Nanobody variants against a Bacteroidota RNA-binding protein

A loop glutamine, offering hydrogen bonds through both its side chain and its backbone, was the most distinctive residue of the site on this RNA-binding protein from Bacteroidota. Whether a replacement helped or hurt binding was computed, as was every structure, and nothing was checked by experiment.

Target: MEFSLQGKPHIELNKLLKLLSIAESGGAANQMISDGHILRNSKIETRKRCKLIIGDVIAIQDQDVTILITT

Starting nanobody: EVQLLESGGGEVQPGGSLRLSCAASGFTIGDNLASWYRQAPGKQREWVSTIESDGRTYYAESVKGRFTISRDNAKNTLYLQMSSLRAEDTAVYYCATLMLVISGGRPIGAKRYWGQGTLVTVKP

Co-folded model of the target and the binder:
């Protein structure tokens, strides 16, 4: 799937997970990230407020979903 | 062609140990992220453990301290050493890798590749 930044320079990882309903809350998003459930560009990302930019590919360990960050 | 083949599954008593192997072909295990997943009867597949290309390891909370992921790059093989096994560890275990999909020189997505699975049964 794709997520458009719609002219913004970035979106924070924890906010993306909440916005897409992958996490039920900001707290749940933060826990998923710190526990190693989130991959950014095929590496585990543990920074809760990691700034995602155009071309970042997000994957979730427990779900068969990938997110491409786009313009 | 990317292929993953699990082996080493079987029946074990509670508190026992088992070592799973995953032979990889069509790619280099040491240059890629590699993972173990499991699926218990009637449940969704769940992540168990991951080793990154740089050798960092990560574990689901339910298996921390009991399971160890490792690899042998010379044999192109991923391992899962399981100990202190419990009935809830009964599942089909899968190895997997995640690769970026590149088009026009840039990432456009990622694809996960799966093995066929090996059954682990922990007797009641």
């Amino acid at each position: 799937m794709e997520f458009s930044l719609q002219g913004k320079p970035h979106i924070e990882l924890n906010k993306l997970l909440k916005l897409l309903s992958i996490a039920e809350s900001g707290g749940a998003a933060n826990q998923m990230i710190s526990d190693g459930h989130i991959l950014r560009n095929s590496k585990i990302e543990t920074r809760k407020r990691c700034k995602l930019i155009i071309g970042d590919v997000i994957a979730i360990q427990d779900q068969d979903v990938t997110i491409l960050i786009t313009t | 062609e990317v292929q993953l083949l699990e082996s080493g599954g079987g029946e074990v008593q509670p508190g026992g140990s088992l070592r799973l192997s995953c032979a990889a072909s069509g790619f280099t295990i040491g240059d890629n992220l590699a993972s173990w997943y499991r699926q218990a009867p009637g449940k969704q597949r769940e992540w168990v453990s991951t080793i990154e290309s740089d050798g960092r390891t990560y574990y689901a909370e339910s298996v921390k301290g009991r399971f160890t992921i490792s690899r042998d790059n010379a044999k192109n093989t991923l391992y899962l050493q399981m100990s202190s096994l419990r009935a809830e560890d009964t599942a089909v275990y899968y190895c997997a890798t995640l690769m970026l999909v590149i088009s026009g020189g840039r990432p456009i997505g990622a694809k996960r590749y799966w093995g066929q699975g090996t059954l682990v049964t922990v007797k009641p």

Numbering is sequential along each chain and follows no antibody scheme. At the start, binder framework residues Y37 and W47 and CDR2 residue T50 met that glutamine, target Q61. Binder T50, E52 and Y58 lay against target I44, while binder L33 and L98 covered target L39. In CDR3, L100 rested on target N41, S42 and V57, and R112 hydrogen-bonded to the backbone of target I60. Each round modified the reference, the best design so far, and was compared with it.

Round 1 made D54W in CDR2 and A110Y in CDR3, which together were predicted to be strongly deleterious. Binder D54 had made no lasting contact, and A110 had only grazed target V57 and T66. The variant could not be placed reliably on the target, so no contacts explained the result.

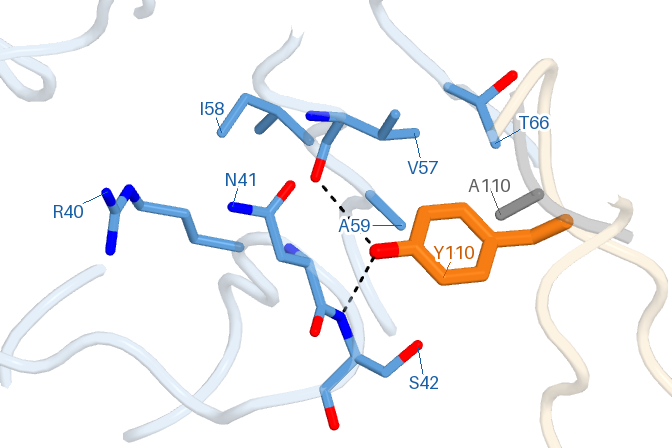
Binder A110Y near target N41, V57 and T66, with the old side chain gray, the new one orange and target residues blue. Here and below, any dashes link polar atoms that lie close in one sampled model; the discussion ignores those that don't recur across predictions.

In round 2, L33F in CDR1 with L98F in CDR3 was predicted to be highly deleterious. Both leucines had rested on target L39, a strand residue. The phenylalanine rings may have crowded that spot, but the modelled complex was too uncertain to tell.

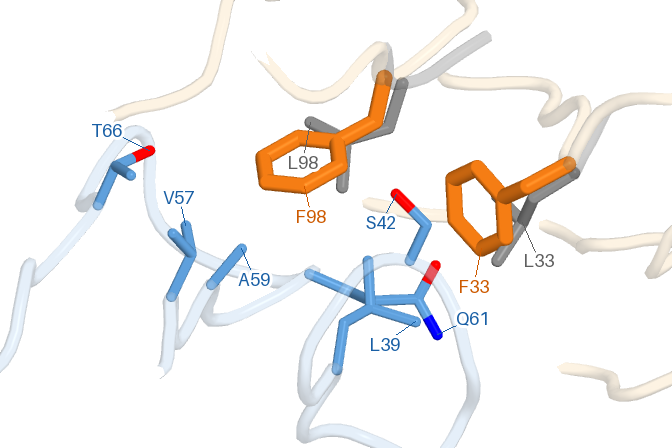
Binder L33F and L98F with target L39, S42, A59 and Q61.

Round 3 combined E52D and T57I in CDR2, a pair predicted to be strongly beneficial. Like the glutamate, binder D52 lay against target I44 and hydrogen-bonded to its backbone, while position 57 had no stable contact before or after. Binder D54 gained packing and a salt bridge with target K43, and binder R56 bonded to the target I44 backbone, although binder Y37 lost its bond to the target Q61 side chain. The shorter acid may have let CDR2 settle closer, but neither replacement was tested alone. This variant became the reference.

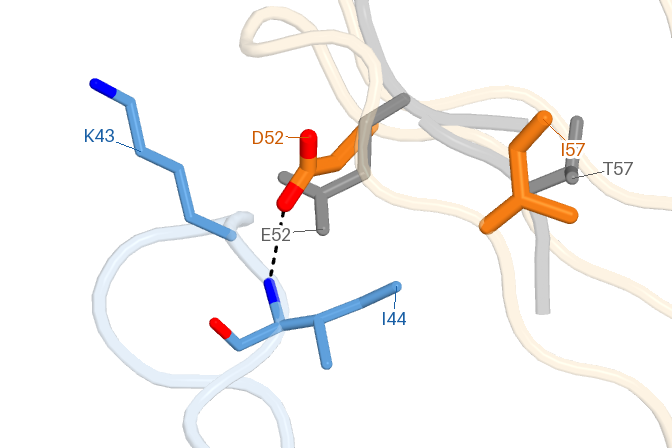
Binder E52D and T57I with target K43 and I44.

The CDR3 replacements of round 4, P107Y and A110T, were predicted to be deleterious. Both original residues had only skimmed the target's strands. Binder Y107 now lay on target N41 and V57, and T110 packed and hydrogen-bonded with target T66. These added contacts did not explain the decline.

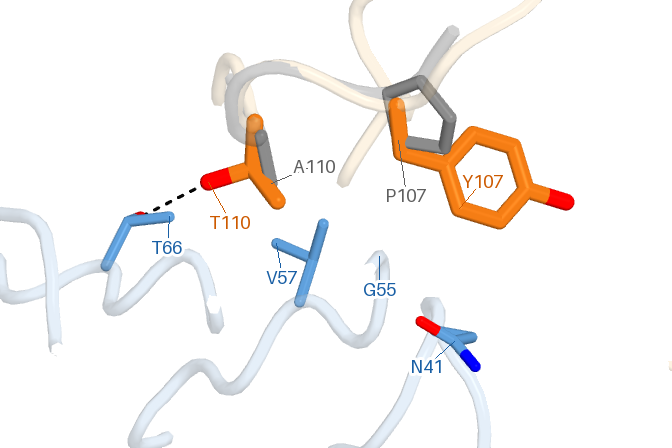
Binder P107Y and A110T with target N41, G55, V57 and T66.

Round 5 tried T50I and D52E in CDR2 and was predicted to be severely deleterious. Binder I50 still touched target I44 but lost threonine's packing and hydrogen bond with target Q61, consistent with removal of the hydroxyl. Binder E52 kept the backbone bond to target I44 and leaned on target K43, while the D54 packing and R56 bond that the binder had gained in round 3 disappeared.

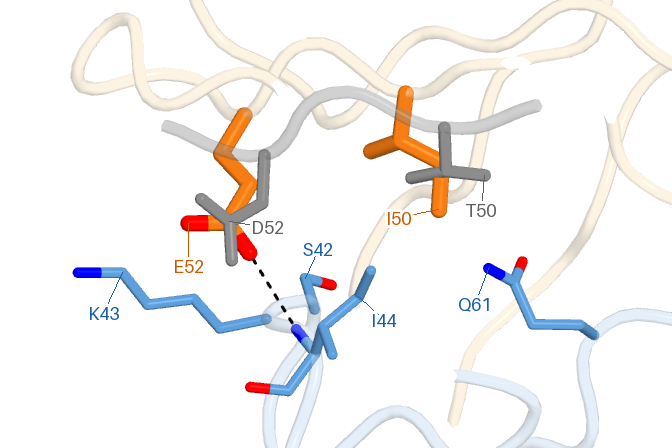
Binder T50I and D52E with target K43, I44 and Q61.

For round 6, S53R in CDR2 and L100D in CDR3 were predicted to be strongly deleterious. Binder S53 had brushed target K43, and the longer arginine bonded to the backbone of target N41. Binder D100 traded leucine's packing on target N41 and V57 for a hydrogen bond to target S42, and binder R112 lost its bond to target I60. Placing a charge beside a nonpolar valine was plausibly costly.

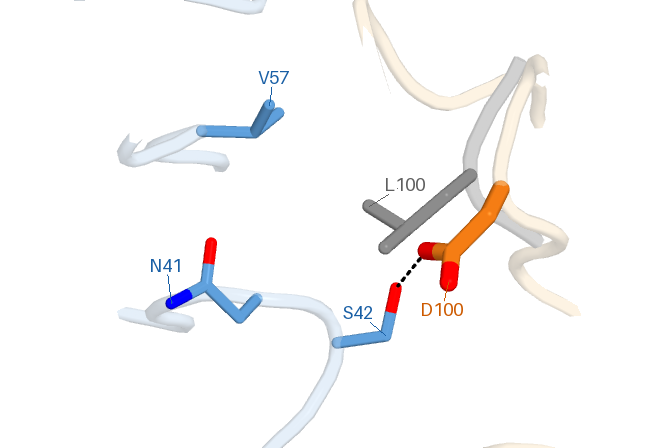
Binder L100D with target N41, S42 and V57.

Round 7 paired R56K in CDR2 with P107N in CDR3 and was predicted to be beneficial. Binder K56 rested against target I44 in place of arginine's backbone hydrogen bond. Where proline had made only glancing contact, binder N107 bonded to the backbone of target G55 and lay against target V57. Its amide, a donor that proline lacks, may have offset the lost bond. The pair was carried into the new reference.

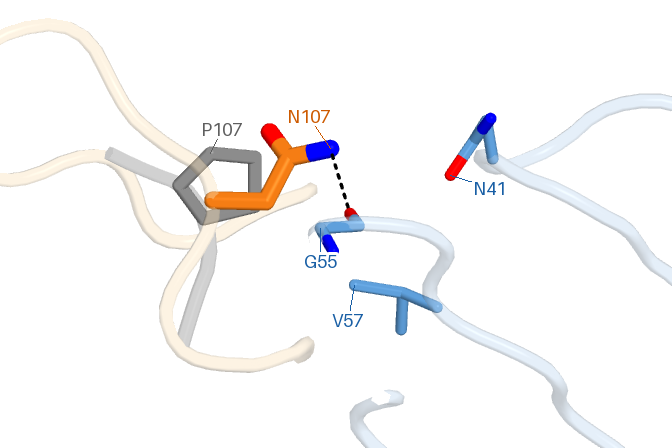
Binder P107N with target N41, G55 and V57.

In round 8, the CDR3 pair M99S and R112L was predicted to be highly deleterious. Binder position 99 gave up only a faint touch on target S42. Binder L112, shorter than arginine and without a side-chain donor, lost the bond to the target I60 backbone. Binder L98 and L100 also lost contacts with target S42, and new hydrogen bonds to target Q61 and N41 apparently did not compensate.

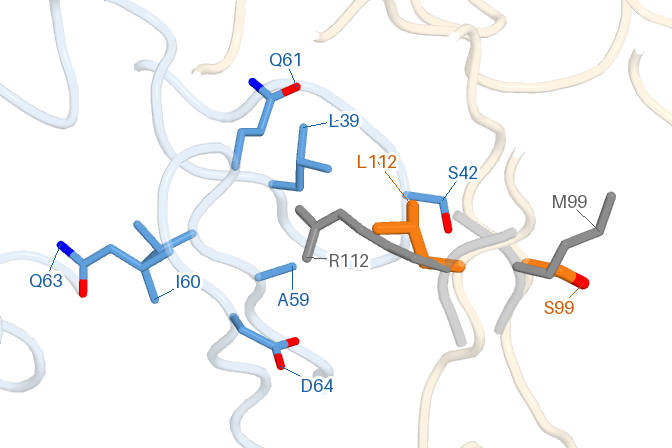
Binder M99S and R112L with target S42, I60 and Q61.

Round 9 made K56R and Y58A in CDR2 and N107P in CDR3, a set predicted to be beneficial. Binder R56 stayed against target I44, and P107 gave up the bond to target G55. Binder Y58 had spread over target D35, G36, I44 and T46, whereas alanine met only target G36. Because the other replacements undid round 7, Y58A alone separated this variant from the lower-ranked round 3 design. A methyl group may fit beside the target glycine more comfortably than a ring does. This design took over as the reference.

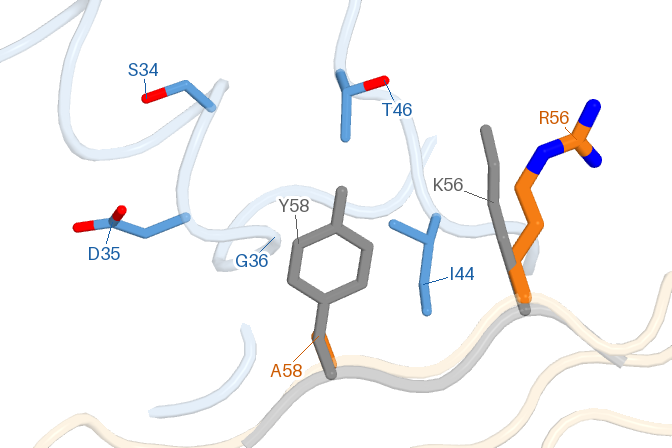
Binder Y58A and K56R with target D35, G36, I44 and T46.

D52V in CDR2 and I108W in CDR3, tried in round 10, were predicted to be severely deleterious. Binder V52 still touched target I44, but its nonpolar side chain could not bond to the backbone there. Binder position 108 merely grazed target L68 either way. Binder L33 came away from target L39 and binder Y37 from target Q61, although binder R112 gained a salt bridge to target D64.

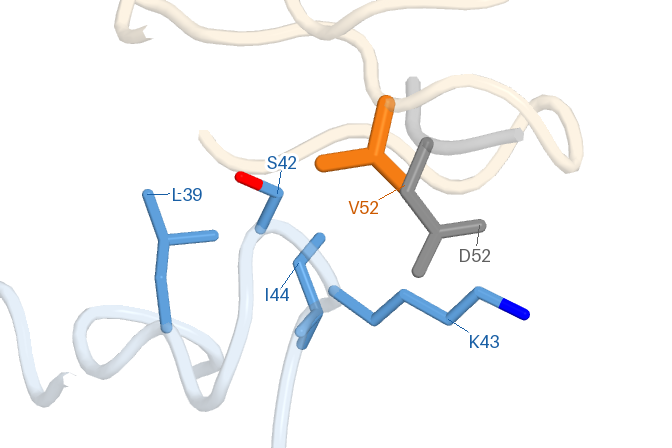
Binder D52V with target L39, S42, K43 and I44.

Round 11 introduced D54E in CDR2 and R112I in CDR3, with an effect predicted to be strongly deleterious. Binder E54 preserved the packing and salt bridge with target K43, but I112 lost the backbone bond to target I60 and had no lasting contact. That loss, shared with round 8, seemed the likelier cause, though it was not isolated.

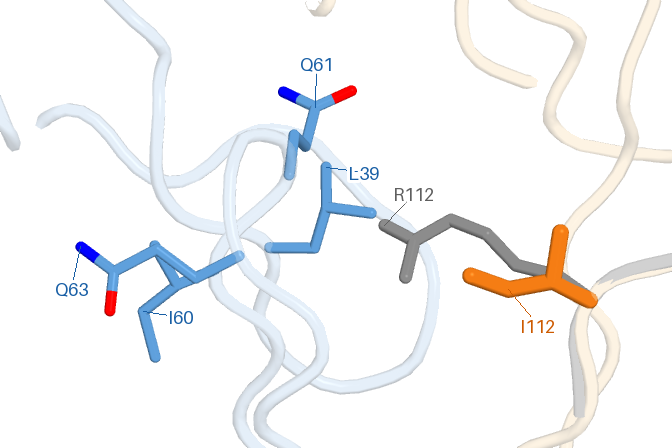
Binder R112I with target L39, I60, Q61 and Q63.

In round 12, T50N in CDR2 with A110I in CDR3 was predicted to be highly deleterious. Binder N50 still hydrogen-bonded to target Q61 but lost threonine's packing on target I44 and Q61, and binder Y37 lost its hold on that glutamine. Binder I110 made fuller contact with target T66 than alanine had. Together with round 5, this suggested that position 50 used both the methyl and the hydroxyl of threonine.

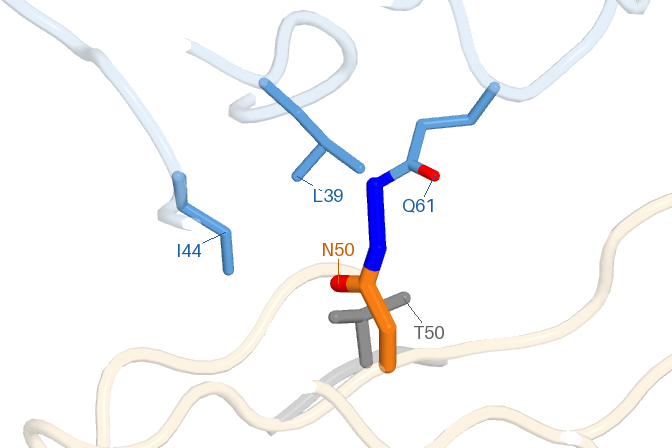
Binder T50N with target L39, I44 and Q61.

Round 13 placed R106V and A110F in CDR3 and was predicted to be strongly deleterious. Binder position 106 had no stable contact in either form. Far larger than alanine, binder F110 covered target N41, S42, V57, A59 and T66. The ring may have displaced other residues, since binder R112 lost its bond to target I60, L100 its packing on target S42, and Y37 its packing on target Q61.

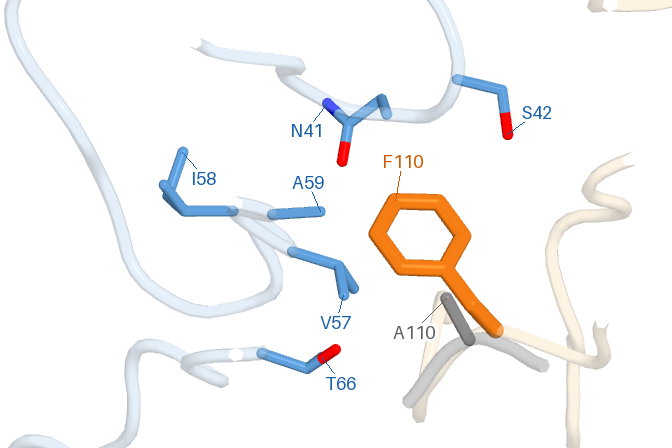
Binder A110F with target N41, S42, V57, A59 and T66.

The round 14 replacements, L100Y and I108L in CDR3, were predicted to be severely deleterious. Binder Y100 stayed on target N41 and V57 and added a hydrogen bond to the former, but lost leucine's contact with target S42. Binder position 108 still only brushed target L68. These modest changes did not account for so large a decline.

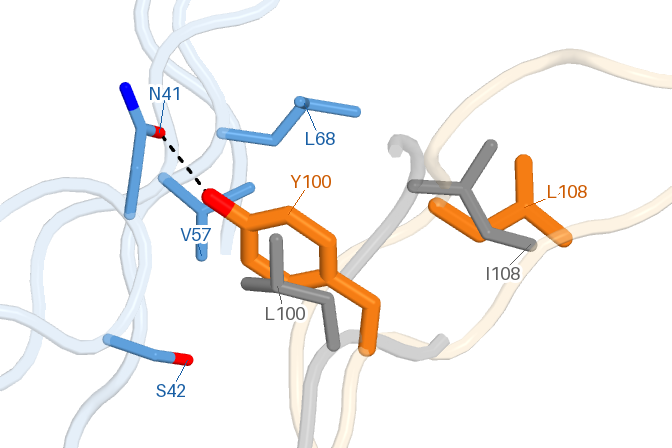
Binder L100Y and I108L with target N41, S42, V57 and L68.

Round 15 joined I57V in CDR2 to G109W in CDR3, a combination predicted to be highly deleterious. Binder position 57 kept its faint contact with target I44. Binder W109 pressed on target T66, which glycine had only skimmed, and the bond from binder R112 to target I60 was lost. Exchanging a flexible glycine for a bulky residue may have reshaped CDR3.

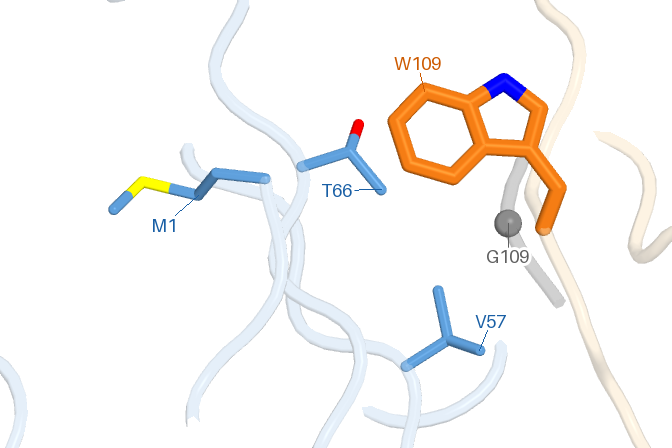
Binder G109W with target M1, V57 and T66.

In round 16, A58S in CDR2 with L98Y and R112Y in CDR3 was predicted to be deleterious. Binder S58 added a bond to the backbone of target G36, and Y98 lay firmly on target L39, S42 and A59, which leucine had touched lightly. However, binder Y112 lost the bond to target I60, binder Y37 left target Q61, and binder D52 stopped packing against target I44. These losses presumably outweighed the gains.

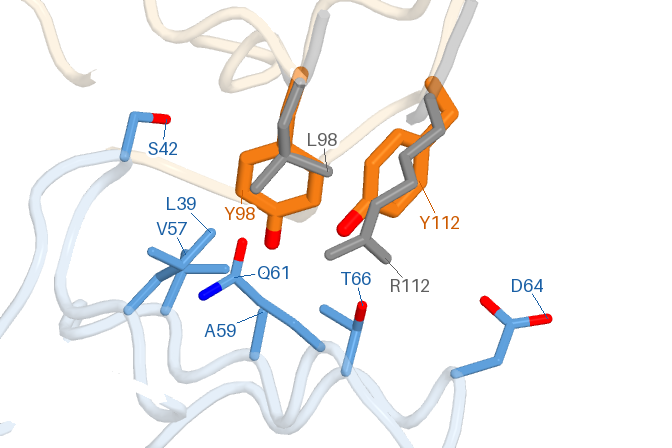
Binder L98Y and R112Y with target L39, S42, A59 and D64.

The best design overall came from round 9. It differed from the start by E52D, T57I and Y58A, all in CDR2, and was predicted to bind far better.

Best design: EVQLLESGGGEVQPGGSLRLSCAASGFTIGDNLASWYRQAPGKQREWVSTIDSDGRIAYAESVKGRFTISRDNAKNTLYLQMSSLRAEDTAVYYCATLMLVISGGRPIGAKRYWGQGTLVTVKP

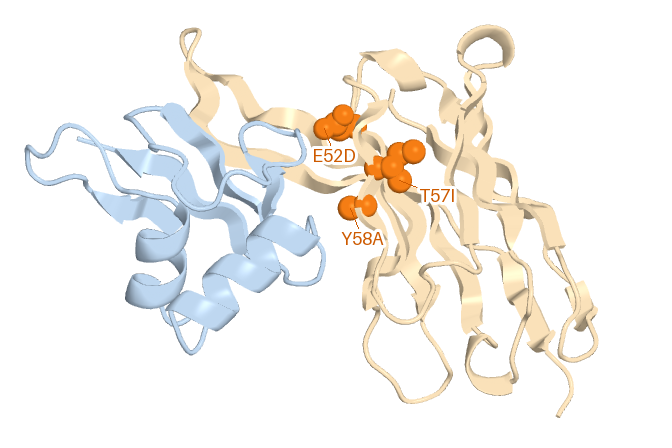
The whole final complex, with the target pale blue, the binder pale orange and side chains that differ from the start as orange spheres.

The predictions favored a binder that met the target's K43 and I44 loop with compact side chains: aspartate at binder position 52 for the backbone bond, an acid at 54 for the salt bridge, and threonine at 50 to span target I44 and Q61. They preferred alanine to tyrosine at binder position 58, beside target G36. The binder's aromatic Y37 and W47 held target Q61, its leucines at 33 and 100 covered target L39 and V57, and its long R112 donated a bond to the target I60 backbone.

Since replacements came in groups, most of these preferences were inferred. The predictions disfavored every variant that lost the binder R112 bond, enlarged binder position 109 or 110, or put a charge or ring at binder position 100. They generally rewarded keeping the existing bonds to the target I44, I60 and Q61 backbone over adding contacts with bulkier side chains.